# Reading a nanobody interface, one round at a time

The target is an NAD(P)-binding domain-containing protein from Sporidiobolaceae; domains of this kind typically hold a dinucleotide cofactor. The binder is a nanobody. Every structure and every verdict on binding here is computed, not measured.

Target: MSLPRLVIVGGSGRVAVKFTHTASSHFAIDSLVRNKDHFDAISKAGATPKLLSLEDASVEELARDFNGADAVLFAAGAGGKGGKERTVKVDQDGAIKVFDALESLSGPKPYLVLVGALDTRDLSKPAPAHYTEEDKEASKKAHDAIGAYYDAKLVADQNLSKRTSFPWTVLRPGHLLDDSAKGRVELGVTHMGGVTRDDVASTLLALFRLSPEQREQVRGRALDLVQGSDRDMPVDEAVKQALGSGESSL

Starting nanobody, the first template: QVQLQESGGGLVQAGGSLRLSCTVSGRTFDNLVLGWFRQAAGKGREFVAAMIVPFGSTYHTDSVKGRFTISKDSAKNTMYLQMNSLKPEDTAVYYCAHIEYFDFDNLDAGDINWGQGTQVTVSS

The predicted pose of the binder on its target:
């Protein structure tokens, strides 16, 4: 029996490589990367690397890569090269191109998980009602410090939120921690916080392993992911609780 | 516009320690992403460490993890790089940086405002 097929866009990222290590026994993974220097690490993690520059790829080329896939993980980012203007264009335009490619498929549509960011929001609107004064202060400082990062994530999230032709979920990790996996997270509508890369990878795997019926409960939702409070629970339990909650940070 | 002034470079023997300082003005210190880069002779500038000051979270490149520690004193608007167990391959010009774009997953930085740099030389 063959494994279900999953395509990673942005497969060389640290979260994506950690995901590949944990997911390769559950999925046949094609990992799209812009640089052949990453091929060995990806192969060692258990995936098939393929060279693809998201900036240069056409919608048609991406659609061919997604055709017949059961799932797609979008974990691409521009990195720091080329400045704010290039970063925003690559992060938002690249994501939109992937969404267009998924929309263009004539056969069954893969389940997309987009890796976004906690606190991606339109600052012209009031802060979320559940935010404490500490959350609002942290939010303001973070947007002052890295506003261009948030702006690109917001454009991508807003574009995706209008699409209904394929199943998708946005995972919104807090700031990434350099610690070892903790195995416990809070998932849903959260406060400001952080999360380890290993725990992001475990949460992604749990989302992709949901049944079709369970996926309908997270379809069209954005889920915040943090750790470090009394609300933390084992990753699989956190995902199950998120299914029932109906919460979305969109 | 942010202004950055490094100090603390010098000559040190292998195995020794050195602390670099970077005083920051022109912007609110606690609302910045700050970092250290280095450039060895004949090479490009490479990322060493960064701090998201509002969160207090720190990031270090793998080759310095465990040996170098980025830290801050917000009251003095100063960021530090404590360098222990220094090796000859750590020889470089070290730059304090204000980072306007930081990829927290891959530790890539863009839109960097640089300090003037301070030389660190590690002799065998």
């Amino acid at each position: 029996m063959s494994l279900p097929r999953l395509v990673i866009v942005g497969g060389s990222g640290r979260v994506a490589v950690k995901f590949t290590h944990t997911a390769s026994s559950h999925f046949a993974i094609d990992s799209l990367v812009r640089n052949k220097d990453h091929f060995d690490a990806i192969s060692k993690a258990g995936a098939t690397p393929k060279l693809l520059s998201l900036e240069d790829a056409s919608v048609e080329e991406l659609a061919r890569d997604f055709n017949g896939a059961d799932a797609v993980l979008f974990a691409a980012g521009a990195g720091g090269k080329g400045g704010k203007e290039r970063t925003v264009k690559v992060d938002q335009d690249g994501a939109i191109k992937v969404f267009d490619a998924l929309e263009s498929l004539s056969g069954p549509k893969p389940y997309l998980v987009l890796v976004g960011a906690l606190d991606t929001r339109d600052l012209s609107k009031p802060a979320p009602a559940h935010y404490t004064e500490e959350d609002k202060e942290a939010s303001k400082k973070a947007h002052d410090a890295i506003g261009a990062y948030y702006d690109a994530k917001l454009v991508a999230d807003q574009n995706l939120s209008k699409r209904t032709s394929f199943p998708w979920t946005v995972l919104r990790p807090g700031h990434l921690l350099d610690d070892s996996a903790k195995g416990r997270v809070e998932l849903g509508v959260t406060h400001m916080g952080g999360v380890t890369r290993d725990d992001v990878a475990s949460t992604l795997l749990a989302l992709f392993r949901l049944s079709p019926e369970q996926r309908e409960q997270v379809r069209g939702r954005a889920l915040d992911l943090v750790q470090g409070s009394d609300r933390d629970m084992p990753v699989d339990e956190a995902v199950k609780q998120a299914l029932g909650s109906g919460e979305s940070s969109l | 516009q942010v202004q950055l002034q490094e100090s603390g470079g010098g000559l040190v023997q292998a195995g020794g320690s050195l602390r670099l300082s970077c005083t920051v003005s022109g912007r609110t210190f606690d609302n910045l992403v700050l970092g250290w880069f280095r450039q060895a002779a004949g090479k490009g500038r490479e990322f060493v460490a960064a701090m998201i000051v509002p969160f207090g979270s720190t990031y270090h490149t793998d080759s310095v993890k465990g040996r170098f520690t980025i830290s801050k004193d917000s009251a003095k608007n100063t960021m530090y790089l404590q360098m222990n167990s220094l090796k000859p391959e750590d020889t470089a010009v070290y730059y304090c940086a204000h980072i306007e774009y930081f990829d927290f997953d891959n530790l890539d930085a863009g839109d960097i405002n640089w300090g003037q740099g301070t030389q660190v030389t590690v002799s065998s």

Residues are numbered sequentially along each chain. The target's site combines a helical patch (A138, K141, A142, D144, A145), a strand (H175, L176, L177), glycine-rich loops (G79, G80, K81, G83) and two arginines, R14 and R197. On the starting binder, CDR1 and CDR2 face the helix and strand: N31 bonds to D144, F55 packs on A142, H175 and M192, and Y59 bonds to the backbone of L176. CDR3 covers the loops and arginines, with D105 in a salt bridge to R197.

Each round tests substitutions on the current template, which changes only when a variant is predicted to bind better.

## Y59N, F104Y and D105K

Would Y59N, F104Y and D105K together help or hurt the interaction with the target?

Hurt, and by a large margin, according to the prediction; the template stays. Y59 holds the backbone of L176, F104 packs on I146 and Y149, and D105 bridges to R197. The variant yields no reliable pose. A likely contributor is D105K, which places a positive charge near the target's R14 and R197.

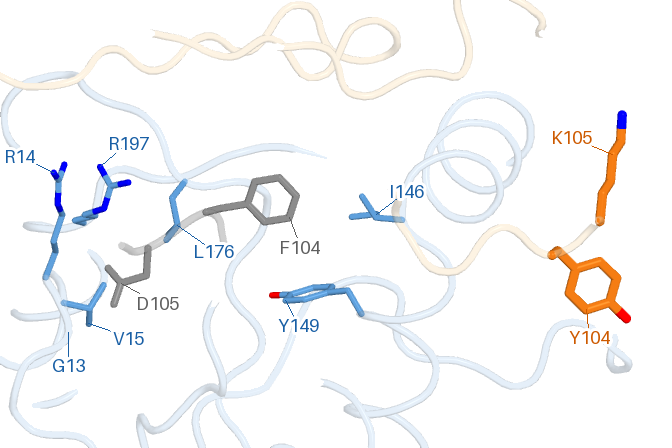
F104Y and D105K laid onto the template's pose, near R14, I146 and R197, with old side chains gray, new ones orange and target residues blue. In every panel, a dashed line is a polar contact in that particular model; the text follows the consensus of the predictions, so the two can differ.

## D30A, L107W and G110R

How does the trio D30A, L107W and G110R look for binding?

Poor: predicted binding deteriorates greatly, and the template is kept. A30 still only grazes K141, and W107 still packs on R14. R110 gains contact with T87, but neighboring Y101 loses G79 and G80. Perhaps the bulk of arginine in place of glycine disturbs this part of CDR3.

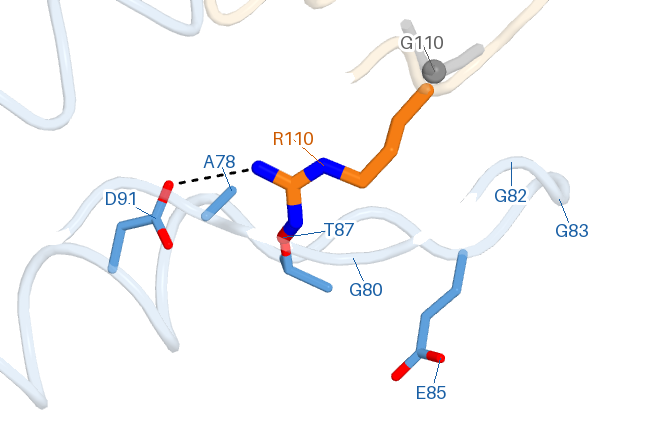
G110R in CDR3, with target residues including G80, T87 and D91.

## Y59W, L107N and D108S

Is the variant with Y59W, L107N and D108S worth synthesizing if the goal is stronger predicted binding?

No, it is predicted to bind far worse, so the template does not move. W59 loses the bond to the backbone of L176 and merely brushes D178. N107 has only slight contact with R14, while S108 still packs on G79. Losing the polar link at 59 is a plausible part of the cost, though three changes share it.

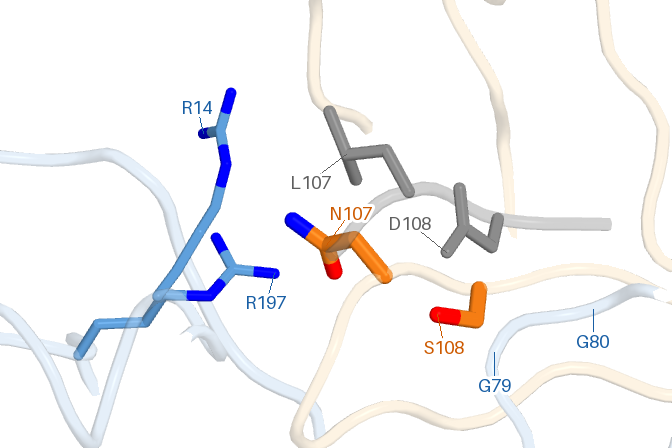
L107N and D108S, shown with R14, G79, G80 and R197 of the target.

## Y101F, N106T and D108E

What is the expected binding outcome of Y101F, N106T and D108E relative to the template?

Likely improved, so this variant becomes the template. F101 gives up the bond to D91 but packs on A78, G80, T87, A148 and Y149. T106 loses N106's bond to the backbone of R14, and E108 gains one to the backbone of G79. The broader nonpolar contact at 101 may outweigh the lost bonds, but the round cannot separate the three.

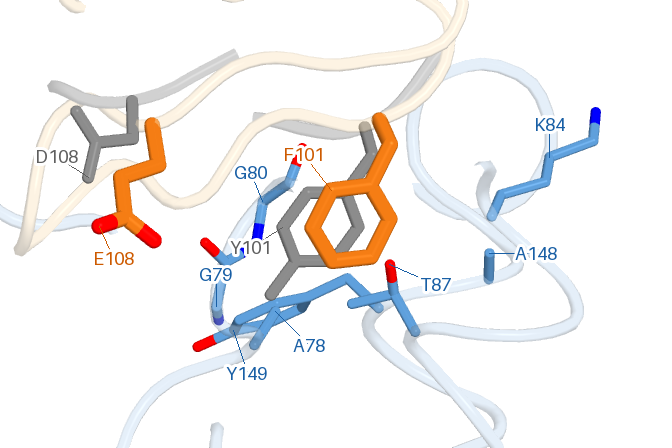
Y101F and D108E beside the target's G79, G80, T87 and Y149.

## F55S, S57N and T58Y

Would F55S, S57N and T58Y help or hurt the interaction with the target?

Hurt, severely, in the prediction; the template is unchanged. F55 packs on A142 and H175, whereas S57 and T58 make only marginal contact with H175 and D178. The variant has no dependable pose. Serine is probably too small and polar to replace the phenylalanine ring.

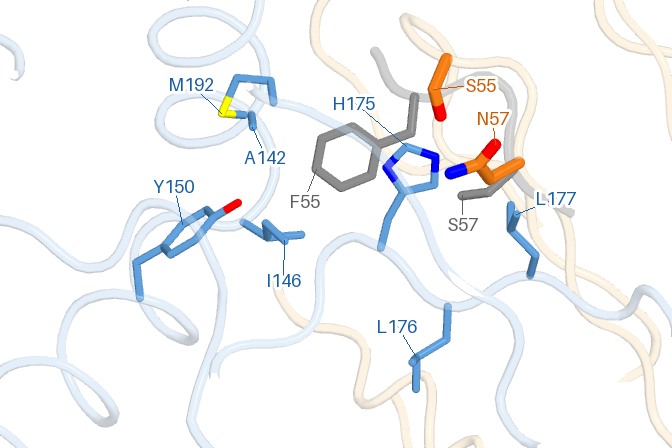
F55S and S57N laid onto the template's pose, near A142, H175 and M192.

## D103N and L107D

How does the pair D103N and L107D look for binding?

Poor, with a large predicted loss, and the template remains. D103 has little contact here, while L107 packs on R14. No trustworthy pose emerges for the pair. An acid at 107 might be expected to suit R14, so simple charge matching does not explain the result.

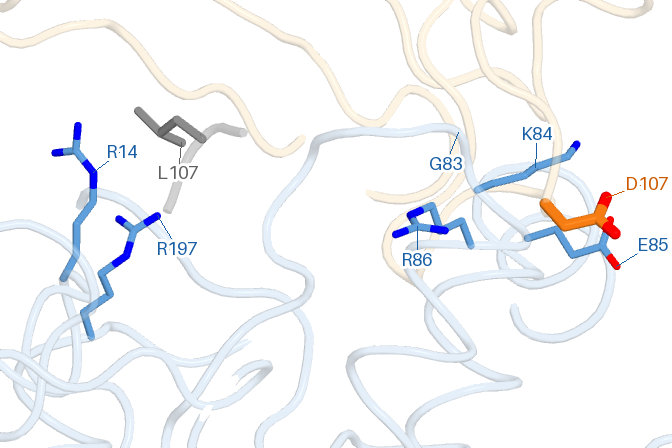
L107D laid onto the template's pose, near R14, K84 and R197.

## F55T, Y59R and F101Y

Is a variant carrying F55T, Y59R and F101Y worth making in the hope of a predicted gain in affinity?

No, it is predicted to bind far worse, and the template holds. Once more the model offers no settled pose. F55 has been packing on A142 and H175, and Y59 bonding to the backbone of L176. Tyrosine is the starting residue at 101, so suspicion falls more on losing the aromatic rings at 55 and 59.

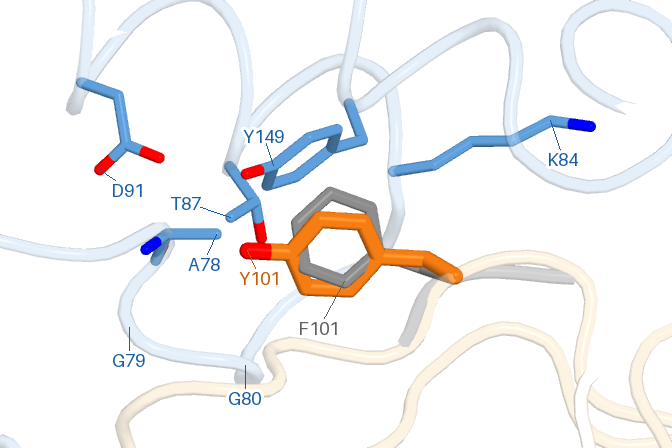
F101Y laid onto the template's pose, near G80, T87, D91 and Y149.

## I52F, F101Y and E108D

What binding outcome is expected for I52F, F101Y and E108D relative to the template?

Likely improved, and the variant takes over as template. Two substitutions restore starting residues: Y101 packs on G80 and T87, and D108 on G79. The new element is F52, which packs on A142, I146 and H175, where I52 has no lasting contact. Its larger aromatic side chain probably helps fill this nonpolar area, although V33 and P54 lose some helix contacts.

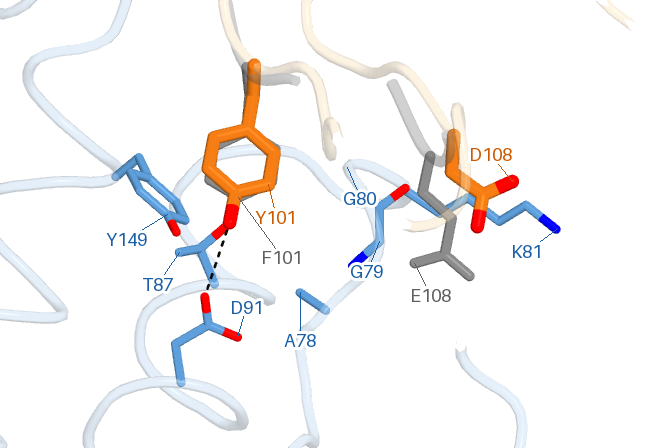
F101Y and E108D, with G79, G80, K81 and T87 of the target.

## Y101W, F104L and T106D

Do Y101W, F104L and T106D help or hurt the interaction with the target?

They hurt it badly, by prediction, so the template stays put. Y101 packs on G80 and T87, F104 packs on I146, and T106 has only light contacts. The variant's pose is too uncertain to show what replaces them. Leucine at 104 lacks the aromatic ring that meets I146, one possible weakness among three changes.

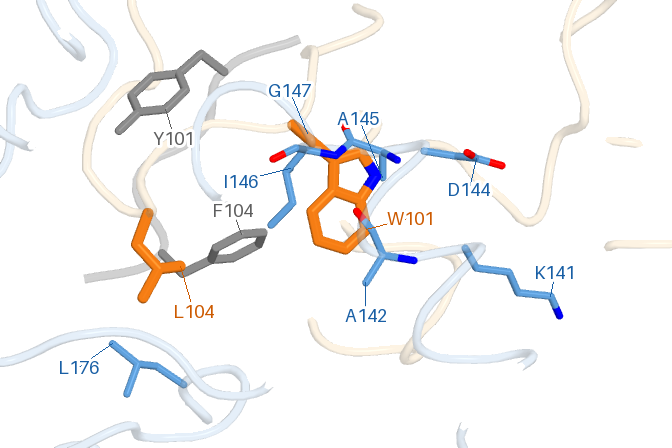
Y101W and F104L laid onto the template's pose, near A142, I146 and L176.

## F52G, Y59H and D108G

How do F52G, Y59H and D108G look for binding?

Poor; binding is predicted to weaken, and the template is retained. G52 loses F52's contacts with A142, I146 and H175. H59 bonds to R197 instead of the backbone of L176, and G108 only skims the glycine loop. Glycine has no side chain to fill the space at 52, which probably contributes.

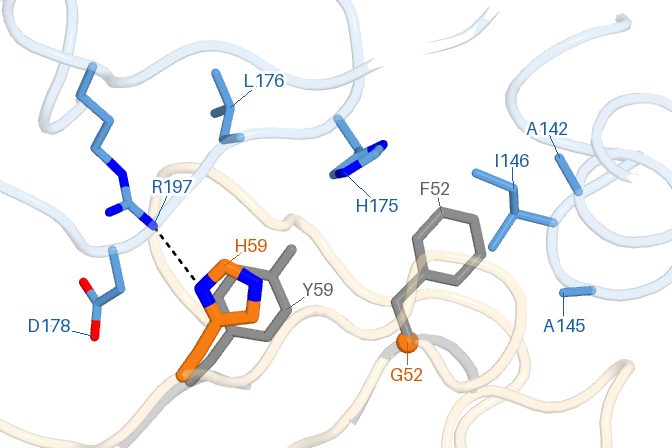
F52G and Y59H, with A142, H175, L176 and R197 of the target.

## F52V and Y101R

Is the variant with F52V and Y101R worth synthesizing if the aim is a better predicted binder?

No, its binding is predicted to be worse, and the template carries on. R101 gains bonds to T87 and to the backbones of G79, G80 and G83. V52, however, keeps no stable contact with the target. Valine is likely too small to do F52's job, and the new bonds at 101 do not appear to compensate.

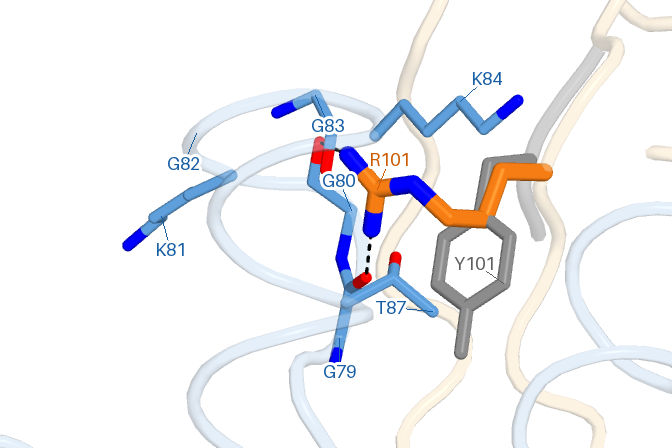
Y101R among the target's G79, G80, G83 and T87.

## F55R, Y101M and D103N

What is the expected outcome of F55R, Y101M and D103N relative to the template?

Likely much impaired, leaving the template as it is. F55 packs on A138, H175 and M192, Y101 on G80 and T87, and D103 on G79, also bonding to its backbone. The model cannot place the variant reliably. A charged arginine is probably a poor substitute for phenylalanine beside A138 and M192.

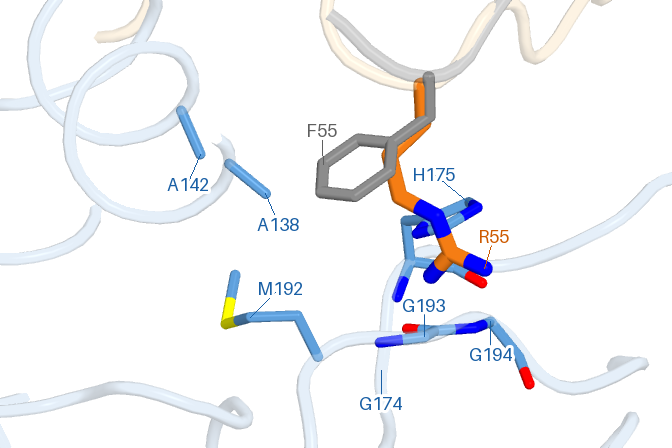
F55R laid onto the template's pose, near A138, A142, H175 and M192.

## P54V and Y101H

Would P54V and Y101H help or hurt the interaction with the target?

Help, the prediction says, and this variant becomes the template. V54 packs on A138, K141 and A142, where P54 meets only K141. H101 trades T87 for G83 and K84, including a bond to the backbone of K84. D30 also gains a salt bridge with K141. Valine's nonpolar side chain plausibly suits the helix's alanines, but credit stays shared with Y101H.

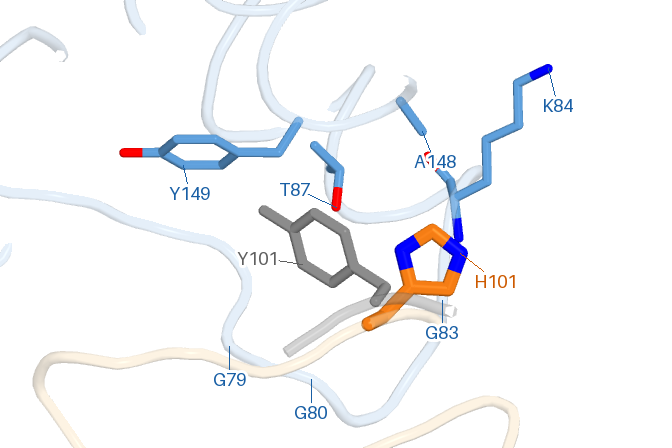
Y101H beside the target's G80, G83, K84 and T87.

## R27K and V54E

How does the pair R27K and V54E look for binding?

Poor, with binding predicted to fall sharply; the template stands. The binder settles in a different pose. R27's salt bridge with D144 disappears, and K27 just touches D179. E54 pairs with K18 but sits near the like-charged D198. Replacing nonpolar V54 with a charge probably sacrifices its fit against the alanines.

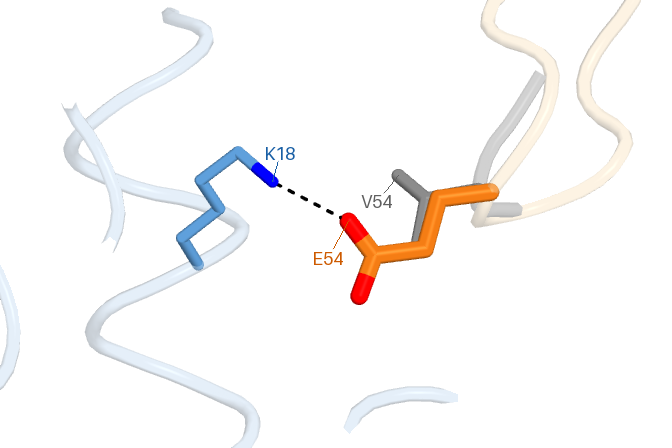
V54E near the target's K18, with the old binder laid onto the new pose.

## F55N, D103Y and D108A

Is a variant with F55N, D103Y and D108A worth making if stronger predicted binding is wanted?

No, it is predicted to bind far worse, and the template is not replaced. F55 packs on A138, A142, H175 and M192, D103 packs on G79, and D108 forms a salt bridge with K81. The variant has no convincing pose. Alanine cannot supply D108's charge, one likely loss among several.

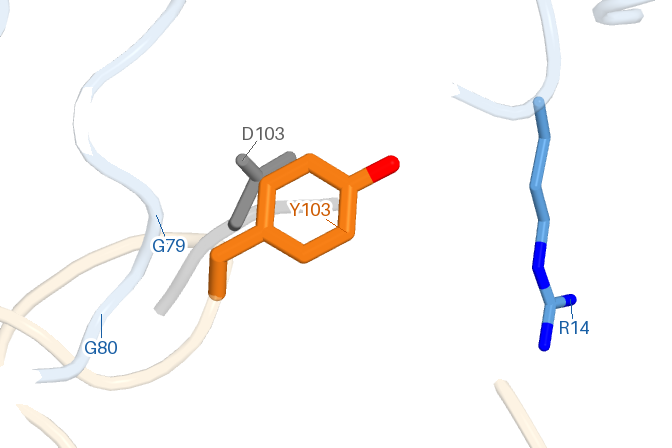
D103Y laid onto the template's pose, near R14, G79 and G80.

## The design that remains

The best design overall is the template set by P54V and Y101H. It differs from the starting nanobody by I52F, P54V, Y101H and N106T, and its predicted binding is far better.

Final nanobody: QVQLQESGGGLVQAGGSLRLSCTVSGRTFDNLVLGWFRQAAGKGREFVAAMFVVFGSTYHTDSVKGRFTISKDSAKNTMYLQMNSLKPEDTAVYYCAHIEHFDFDTLDAGDINWGQGTQVTVSS

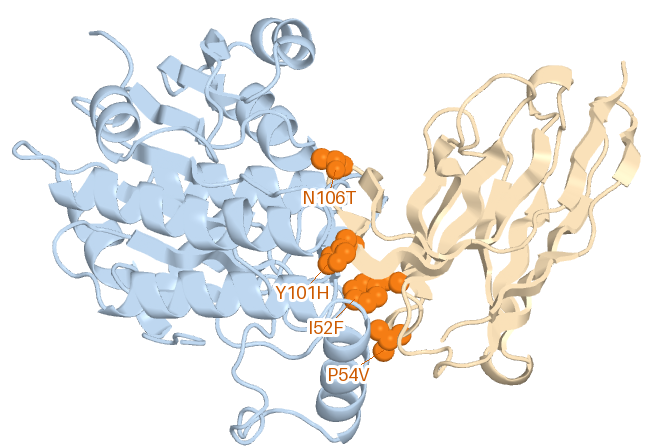
The whole final complex, with the target pale blue, the binder pale orange and the side chains that differ from the start as orange spheres.

## What this target wants from a binder

The predictions favor a nonpolar CDR2 against the helix and strand. Position 55 wants phenylalanine: serine, threonine, arginine and asparagine all appear in variants predicted to be much weaker. Position 52 favors phenylalanine over glycine or valine, and 54 favors valine over glutamate. At 59, tyrosine holds the backbone of L176, and no replacement tried accompanies a predicted gain.

Charge matters around this core. D105 suits R14 and R197, R27 suits D144, and D30 can pair with K141. At 108, an acid near the glycine loop and K81 looks preferable to serine, glycine or alanine. Position 101 is more tolerant: phenylalanine, tyrosine and histidine all occur in designs predicted to improve.

It seems wise to avoid a positive charge at 105, bulk at 110, and changes to L107, D103 or F104. These cautions remain tentative, because every round combines substitutions and none isolates a single one.